# Side-chain swaps in a minibinder against a Verticillium cell wall galactomannoprotein

The starting design was a 73-residue minibinder modelled against a largely nonpolar surface of a cell wall galactomannoprotein from Verticillium. All structures and binding effects were computed, not measured, and may be mistaken.

Target sequence: MQFKLLTIATAFAGLVAAQKSELTPQTVVKSIEAVTDLSQDANNILTDLSFNNVFSLIPKALSNIREIAGAVRTDITMIAEADTSKPFPADGQNQVCEVFRDFVRVHQALLNTIIGKSSFLSGTPFTAPITGVLRTIEGGVDKLAFGIIDLVPTCKKGLASDKKDLDASFKKTFEAL

Starting binder: DEPMRVPGLSRQEWIQFGIAVLKIFLRQVPNPSPSQTDIARRIIAALRRMVGRDNPLYRDFVRAAARVERRLQ

Co-folded model of the target and the binder:
């Protein structure tokens, strides 16, 4: 506990948790990229899934998928609580717009892979855990979109379109499971 | 390769998973390779050690295993 160092910077260090509602573009980019990287790893594991490796790959896939849910709960919720009254500077908007588009692309790929591997996933003890994580990610996408849409007016229309496409992909995936 | 350490699964859920994998084998592996044959036999052996006659999944296991063993002949 370093209150002496933080008496002047207490509003900085201690109130940084309370000040997380004042986001930077870099924080948003980092949070989105962290979730995207985990989802890419899960997609890589599930793409290789077959009878030959189901017992070795399923624990890895579940671990990654649960990690995605954890990252959504911590990083994306922080974004959803942000003050959105002031848009980011133009460069920051472009960076956030770019990583959000990549986020959508990777998650659509993951959802399509889950559909393609549904014969390994539906009707098993993994169906419920995977569905639950997908519901968490779906909710996180909603929070993310609502949290950033007023911060990035330059891609507001594209962001809404990408979000709509991802919602459709979630619907298809739940129907396959 | 076969001893599964799947975090968050109970022993009974692990048994259910093993049986589900045997059923996947029956649906998707009509002409098993030697390595797939070995995997299927190892799964059956592991489940036989875990699924006693008083387990609610015993009959489902025995039926799935018999079907798999017939294909492996």
């Amino acid at each position: 506990m370093q209150f002496k160092l933080l008496t002047i910077a207490t509003a900085f260090a201690g109130l940084v948790a309370a000040q997380k509602s004042e986001l930077t573009p870099q924080t948003v980019v980092k949070s989105i990229e962290a979730v995207t990287d985990l989802s890419q790893d899960a997609n890589n594991i599930l793409t290789d899934l077959s009878f030959n490796n189901v017992f070795s790959l399923i624990p890895k896939a579940l671990s990654n998928i649960r990690e995605i849910a954890g990252a959504v709960r911590t990083d994306i919720t922080m974004i959803a609580e942000a003050d959105t009254s002031k848009p980011f500077p133009a460069d920051g908007q472009n960076q956030v717009c770019e990583v959000f588009r990549d986020f959508v692309r990777v998650h659509q790929a993951l959802l399509n892979t889950i559909i393609g591997k549904s014969s390994f996933l539906s009707g098993t003890p993994f169906t419920a855990p995977i569905t639950g994580v997908l519901r968490t990610i779906e909710g996180g996408v909603d929070k993310l979109a609502f949290g950033i849409i007023d911060l990035v007016p330059t891609c507001k229309k594209g962001l809404a379109s990408d979000k709509k496409d991802l919602d459709a992909s979630f619907k298809k995936t739940f129907e396959a499971l | 390769d076969e001893p599964m350490r799947v975090p968050g699964l109970s022993r009974q859920e692990w048994i259910q998973f093993g049986i589900a994998v045997l059923k996947i084998f029956l649906r998707q592996v009509p002409n098993p390779s030697p390595s797939q044959t070995d995997i299927a036999r190892r799964i059956i052996a592991a489940l036989r050690r875990m699924v006693g006659r008083d387990n609610p999944l015993y009959r489902d296991f025995v039926r799935a295993a018999a079907r798999v063993e017939r294909r492996l002949q």

The binder's first helix lay across the site, placing F17 against target V54, F55, I58, P125 and F126, and V21 against target F51, V54 and F55. Binder Q16, A20, I24 and Q28 followed the target segment from P125 back to S119. On the second helix, Q36, I39 and I43 gathered around target F51, while the binder's N-terminal loop reached target P59, R66 and F126. Each step modified the parent, meaning the best design up to that point.

(1) With V6→T and Q16→P in place, the target was predicted to be engaged about as well as by the parent, which was retained. In the N-terminal loop, threonine rested on target P59 as the similarly shaped valine had. Proline kept the first helix's contact with target P125, despite its tendency to disturb helices. The preserved packing may explain the tolerance.

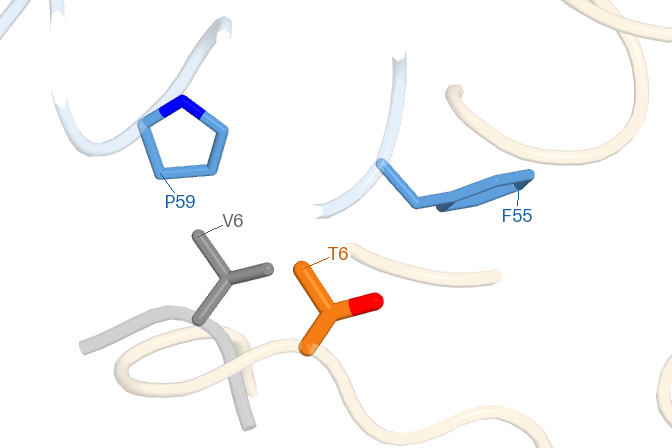
V6→T near target F55 and P59, with the old binder laid onto the new pose, the old side chain gray, the new one orange and target residues blue. In every panel, a dashed line is a polar contact in that particular model; some don't hold up in repeat predictions, and the text doesn't count them.

(2) In the G8→E and A20→Q variant, modelled binding was about as strong as in the parent, and neither swap was kept. Loop residue G8 had grazed target R66, and A20 on the first helix had lain against target T124. The variant could not be placed reliably, so how the longer polar side chains were accommodated remained unknown.

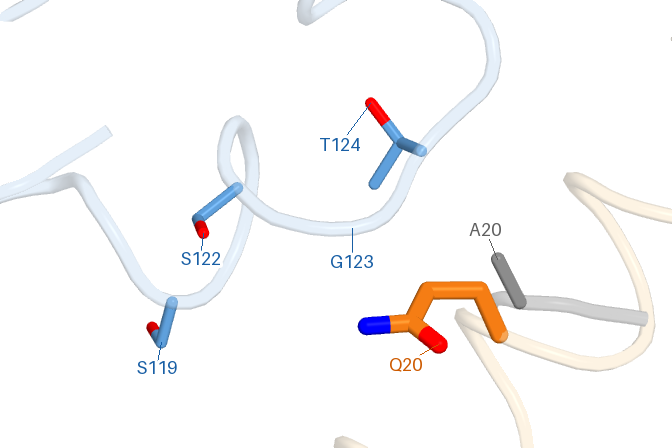
A20→Q with target S119, S122, G123 and T124.

(3) Introducing F17→L and V29→E weakened predicted binding. F17 had filled the nonpolar patch around target F55, I58 and F126, and loop residue V29 had leaned on target F51. No dependable pose emerged. Leucine may have covered less of the patch, and glutamate would suit a phenylalanine neighbour poorly, but the two effects could not be separated.

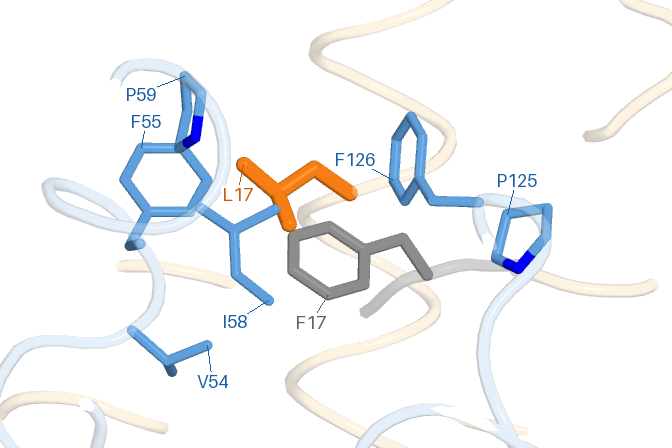
F17→L among target V54, F55, I58, P59, P125 and F126.

(4) For M4→L and E13→Q, the prediction was enhanced binding, and this variant became the parent. Neither methionine nor leucine at loop position 4 held a steady target contact. On the first helix, E13 had only brushed target P125, whereas Q13 packed against it. A neutral amide is plausibly easier to settle on a proline ring than a carboxylate, although neither swap was tested alone.

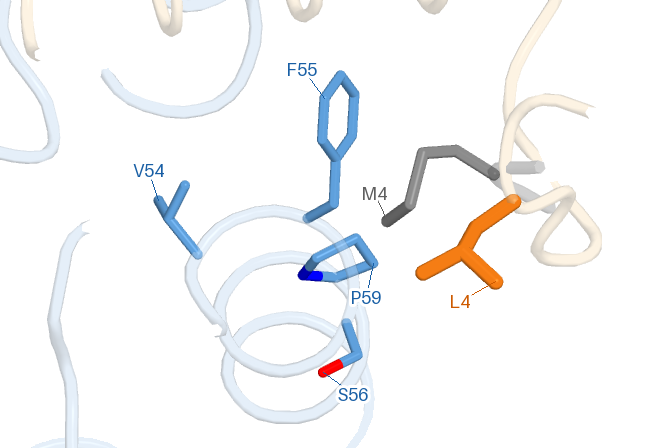
M4→L with target V54, F55, S56 and P59.

(5) With L4→D and V21→L in place, computed engagement of the target was far poorer than the parent's. L4 had lacked a stable partner, but V21 had sat directly against target F51, V54 and F55. The longer leucine may have crowded this surface. Because the new pose was uncertain, an effect of the added loop charge could not be excluded.

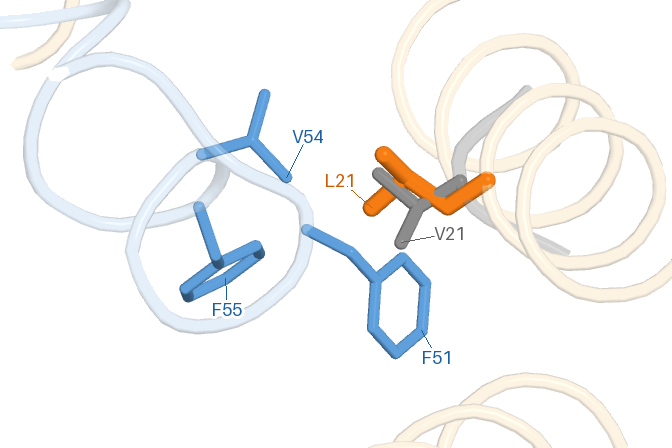
V21→L beside target F51, V54 and F55.

(6) In the A20→L and I24→V variant, the predicted association was much weaker than in the parent. These residues, a turn apart on the first helix, had contacted target T124 and F120 respectively. Adding bulk at the first while shortening the second could have spoiled the fit, though there was no trustworthy structure to confirm it.

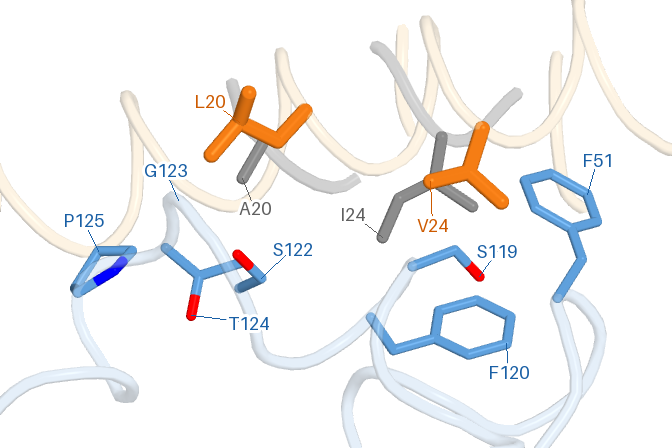
A20→L and I24→V with target F51, F120, G123 and T124.

(7) The swaps G18→R and I39→A sharply weakened modelled binding. G18 on the first helix had just reached target F55, and I39 on the second had covered target F51 and N52. The new arrangement was unresolved. Arginine may have brought unwelcome bulk and charge near an aromatic ring, while alanine would offer little of isoleucine's packing surface.

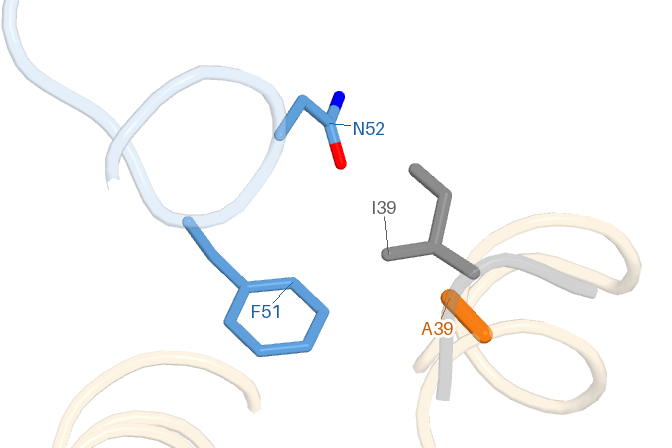
I39→A beside target F51 and N52.

(8) For F17→W and V29→R, the calculation indicated greatly reduced binding. In the parent, F17 had bridged the target helix bearing V54, F55, I58 and P59 and the stretch from T124 to F126, while V29 had met target F51. With no reliable pose, the likely causes were an indole too large for that space, a charge beside F51, or both.

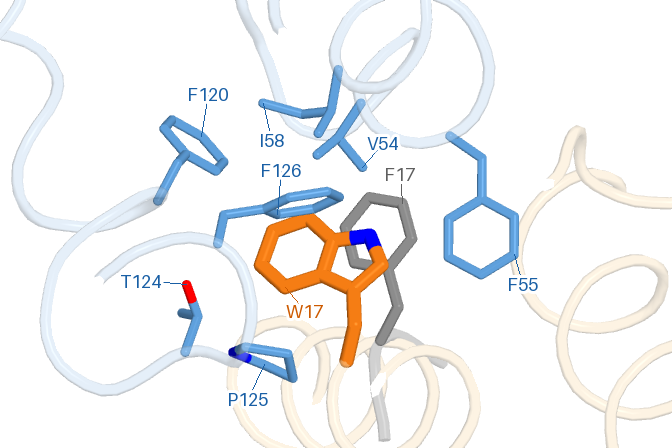
F17→W among target V54, F55, I58, F120, P125 and F126.

(9) With A20→Y and Q36→M in place, the target was predicted to be held far less well than by the parent. A20 had fitted against target T124, and Q36 on the second helix had packed on target F51 and hydrogen-bonded to N52. Tyrosine needs much more room, and methionine lacks the amide for that bond. Either could have mattered, as the variant's placement stayed uncertain.

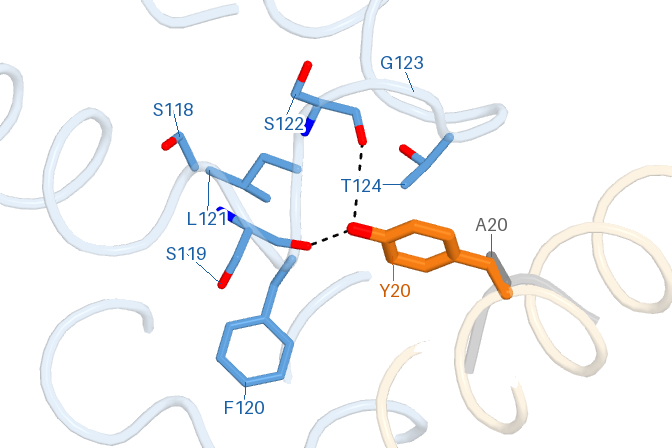
A20→Y along the target segment from S118 to T124.

(10) In the F17→I and A20→F variant, computed binding was far weaker than in the parent. The swaps removed a ring from the broad patch around target I58 and F126 and added one where a methyl group had met target T124. No clear pose resulted, but a ring one turn along the helix apparently could not substitute for the original.

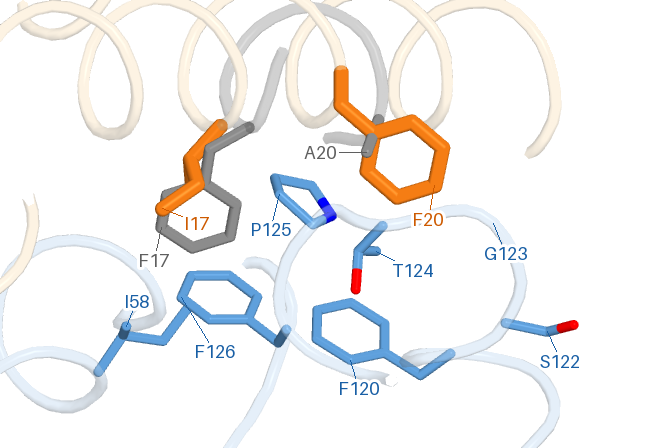
F17→I and A20→F with target I58, F120, T124, P125 and F126.

(11) Introducing V21→A and Q28→H greatly strengthened predicted binding, and both first-helix swaps passed into the new parent. V21 had touched target F51, V54 and F55, whereas A21 touched only F55. Meanwhile, binder I24 gained target F51 and V54, and binder A20 gained target G123. H28 preserved glutamine's hydrogen bond to target S119 and its packing on F120. A smaller residue at 21 may have let the helix seat more closely, consistent with the leucine result in step 5, but histidine's ring may also have suited F120 better.

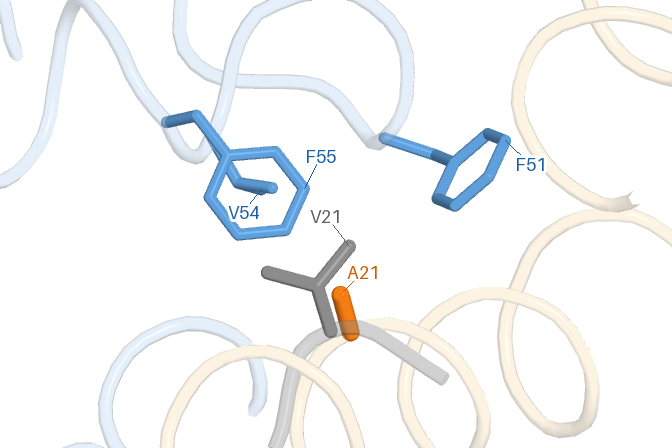
V21→A beside target F51, V54 and F55.

(12) For F17→I and S35→W, the prediction was a large loss of binding. F17 had still spanned the patch from target V54 to F126, whereas S35 on the second helix had scarcely met target N52. The variant had no well-defined pose. Losing the ring again seemed a likely cause, although tryptophan might also have obstructed the edge of the interface.

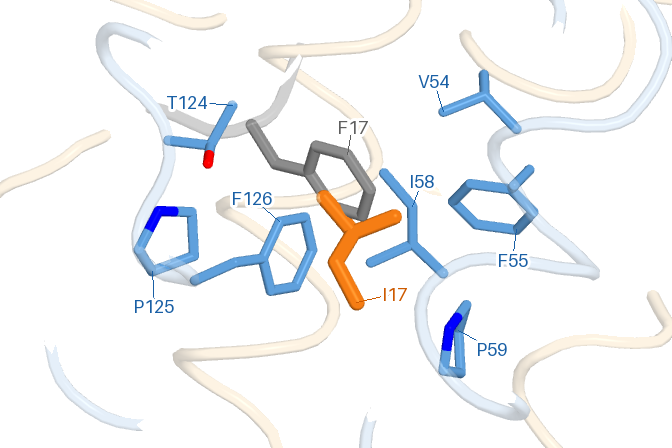
F17→I among target V54, F55, I58, P125 and F126.

(13) With A20→F and R27→K in place, modelled engagement fell far below the parent's. On the first helix, A20 had nestled against target G123 and T124, and R27 had hydrogen-bonded to the backbone of target S119. The new contacts could not be established. A rigid ring may have pushed the helix from the target loop, and the shorter lysine may have missed the backbone bond.

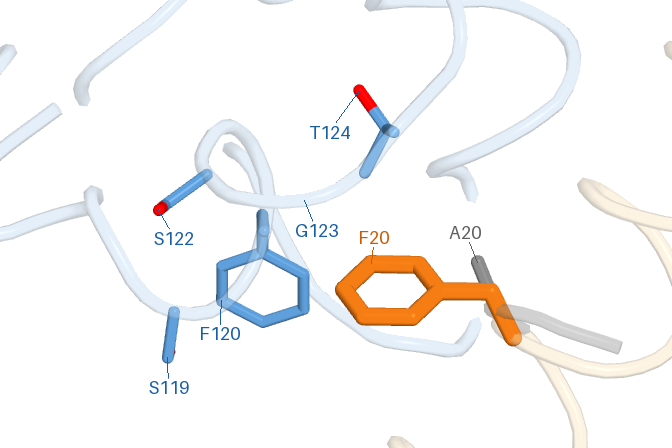
A20→F with target S119, F120, S122, G123 and T124.

(14) In the V6→Y and H28→R variant, the association was predicted to be much weaker than in the parent. V6 had lain against target P59 and F126, and H28 had combined a hydrogen bond to target S119 with packing on F120. Both replacements were larger and might have overfilled these sites, though the pose was too uncertain to tell.

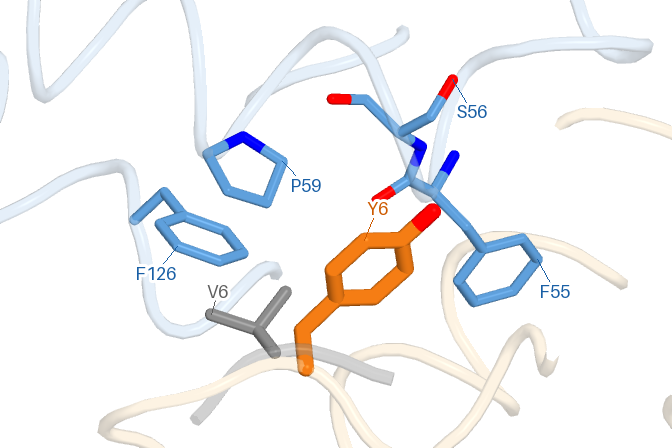
V6→Y near target F55, S56, P59 and F126.

(15) The swaps F25→K and I43→V severely weakened computed binding. F25 on the first helix and I43 on the second had both pressed on target F51, with I43 also reaching F55. No credible pose was obtained. Exchanging a ring for a charge and trimming the isoleucine presumably eroded the nonpolar cover around these target phenylalanines.

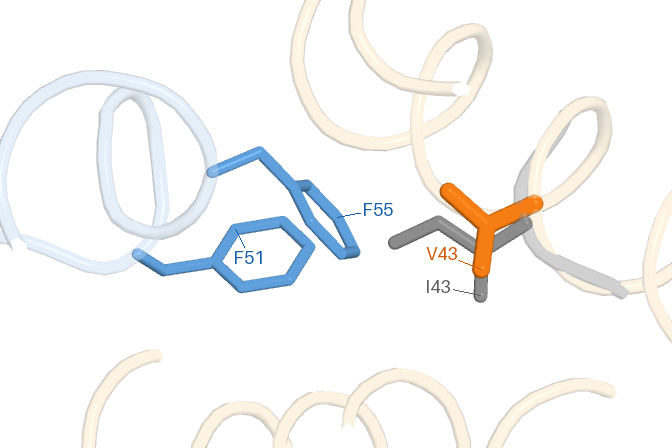
I43→V beside target F51 and F55, with the variant laid onto the earlier design's pose.

(16) For L9→I and A40→V, the model indicated greatly reduced binding. Loop residue L9 had packed against target P125 and F126, but isoleucine only skimmed F126. On the second helix, V40 turned alanine's marginal contact with target F51 into packing, while binder A20 lost target G123. The losses along the target's G123 to F126 stretch may have outweighed that gain, or the valine may itself have shifted the binder.

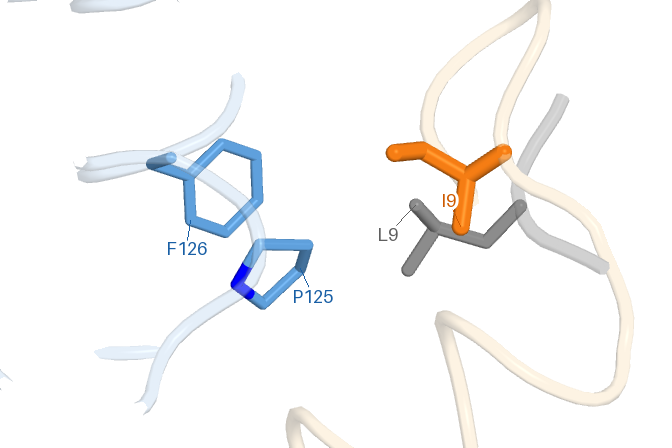
L9→I beside target P125 and F126.

(17) With Q13→F and S35→Q in place, predicted engagement was about equal to that of the parent, which was retained. Q13 had rested on target P125, whereas F13 lay on target A128 and P129 in a different binding pose. Position 35 traded a faint contact with target N52 for one with S56. The variant seemed to exchange one set of contacts for a comparable one.

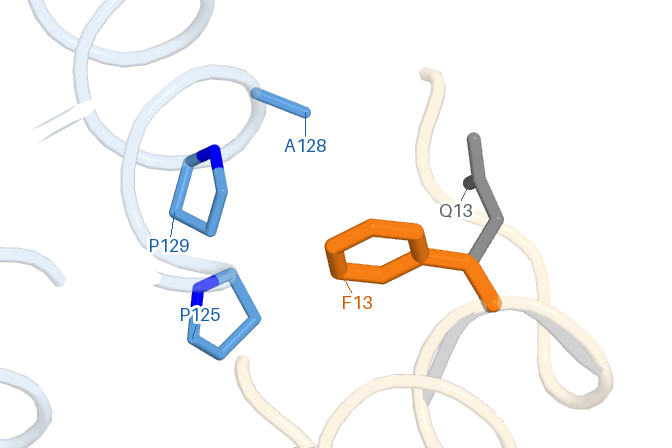
Q13→F with target P125, A128 and P129, the old binder laid onto the new pose.

(18) In the W14→Q and I39→L variant, modelled binding was stronger than in the parent, and both swaps were kept. W14 on the first helix had touched target F55 in the starting design but had no steady contact in the parent, nor did Q14. L39 retained isoleucine's packing on target F51 and N52, and binder P3 and V6 newly reached F55. Removing the indole may have made room for that loop, although a contribution from leucine could not be ruled out.

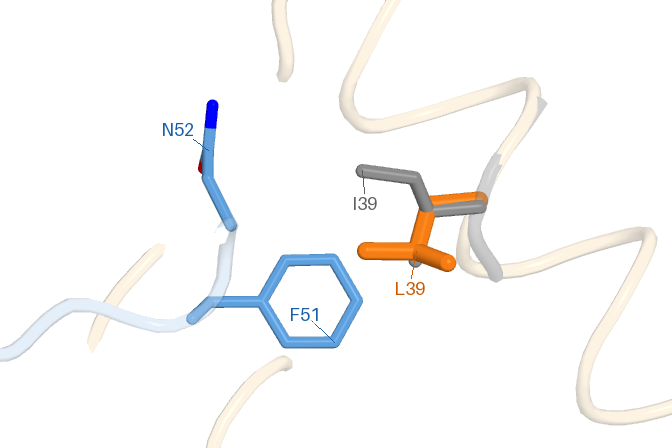
I39→L beside target F51 and N52.

The best design overall came from step 18 and carried M4→L, E13→Q, W14→Q, V21→A, Q28→H and I39→L. It was predicted to bind far better than the starting design. Its interface was modelled with confidence and also included binder L4 against target F55, and binder Q16 hydrogen-bonded to the backbone of target G123 and T124.

Final binder: DEPLRVPGLSRQQQIQFGIAALKIFLRHVPNPSPSQTDLARRIIAALRRMVGRDNPLYRDFVRAAARVERRLQ

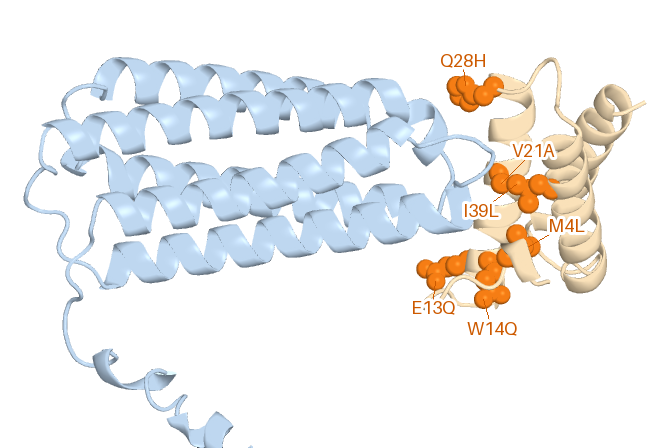
The final complex, with the target pale blue, the binder pale orange and side chains that differ from the start as orange spheres.

Taken together, the predictions favored close nonpolar packing around target F51, F55 and F126, although the pairing of swaps left each positional preference an inference. Phenylalanine at binder position 17 formed the centre, and every variant with leucine, isoleucine or tryptophan there fared worse. Binder I24, F25, V29, L39 and I43 surrounded target F51, while V6 and L9 covered target F55, P59, P125 and F126. At the rim, the favored design had a neutral residue at 13 and hydrogen bonds from Q16, R27 and H28 to the target's S119 to T124 segment, and from Q36 to target N52.

The predictions also favored alanine at binder positions 20 and 21, where the helix approached the target closely, and did not require tryptophan at 14. They argued against large hydrophobic residues at 20, where glutamine was tolerated without a clear pose, and against leucine at 21. Variants that placed charges beside target F51 or shortened the side chains covering it were likewise disfavored.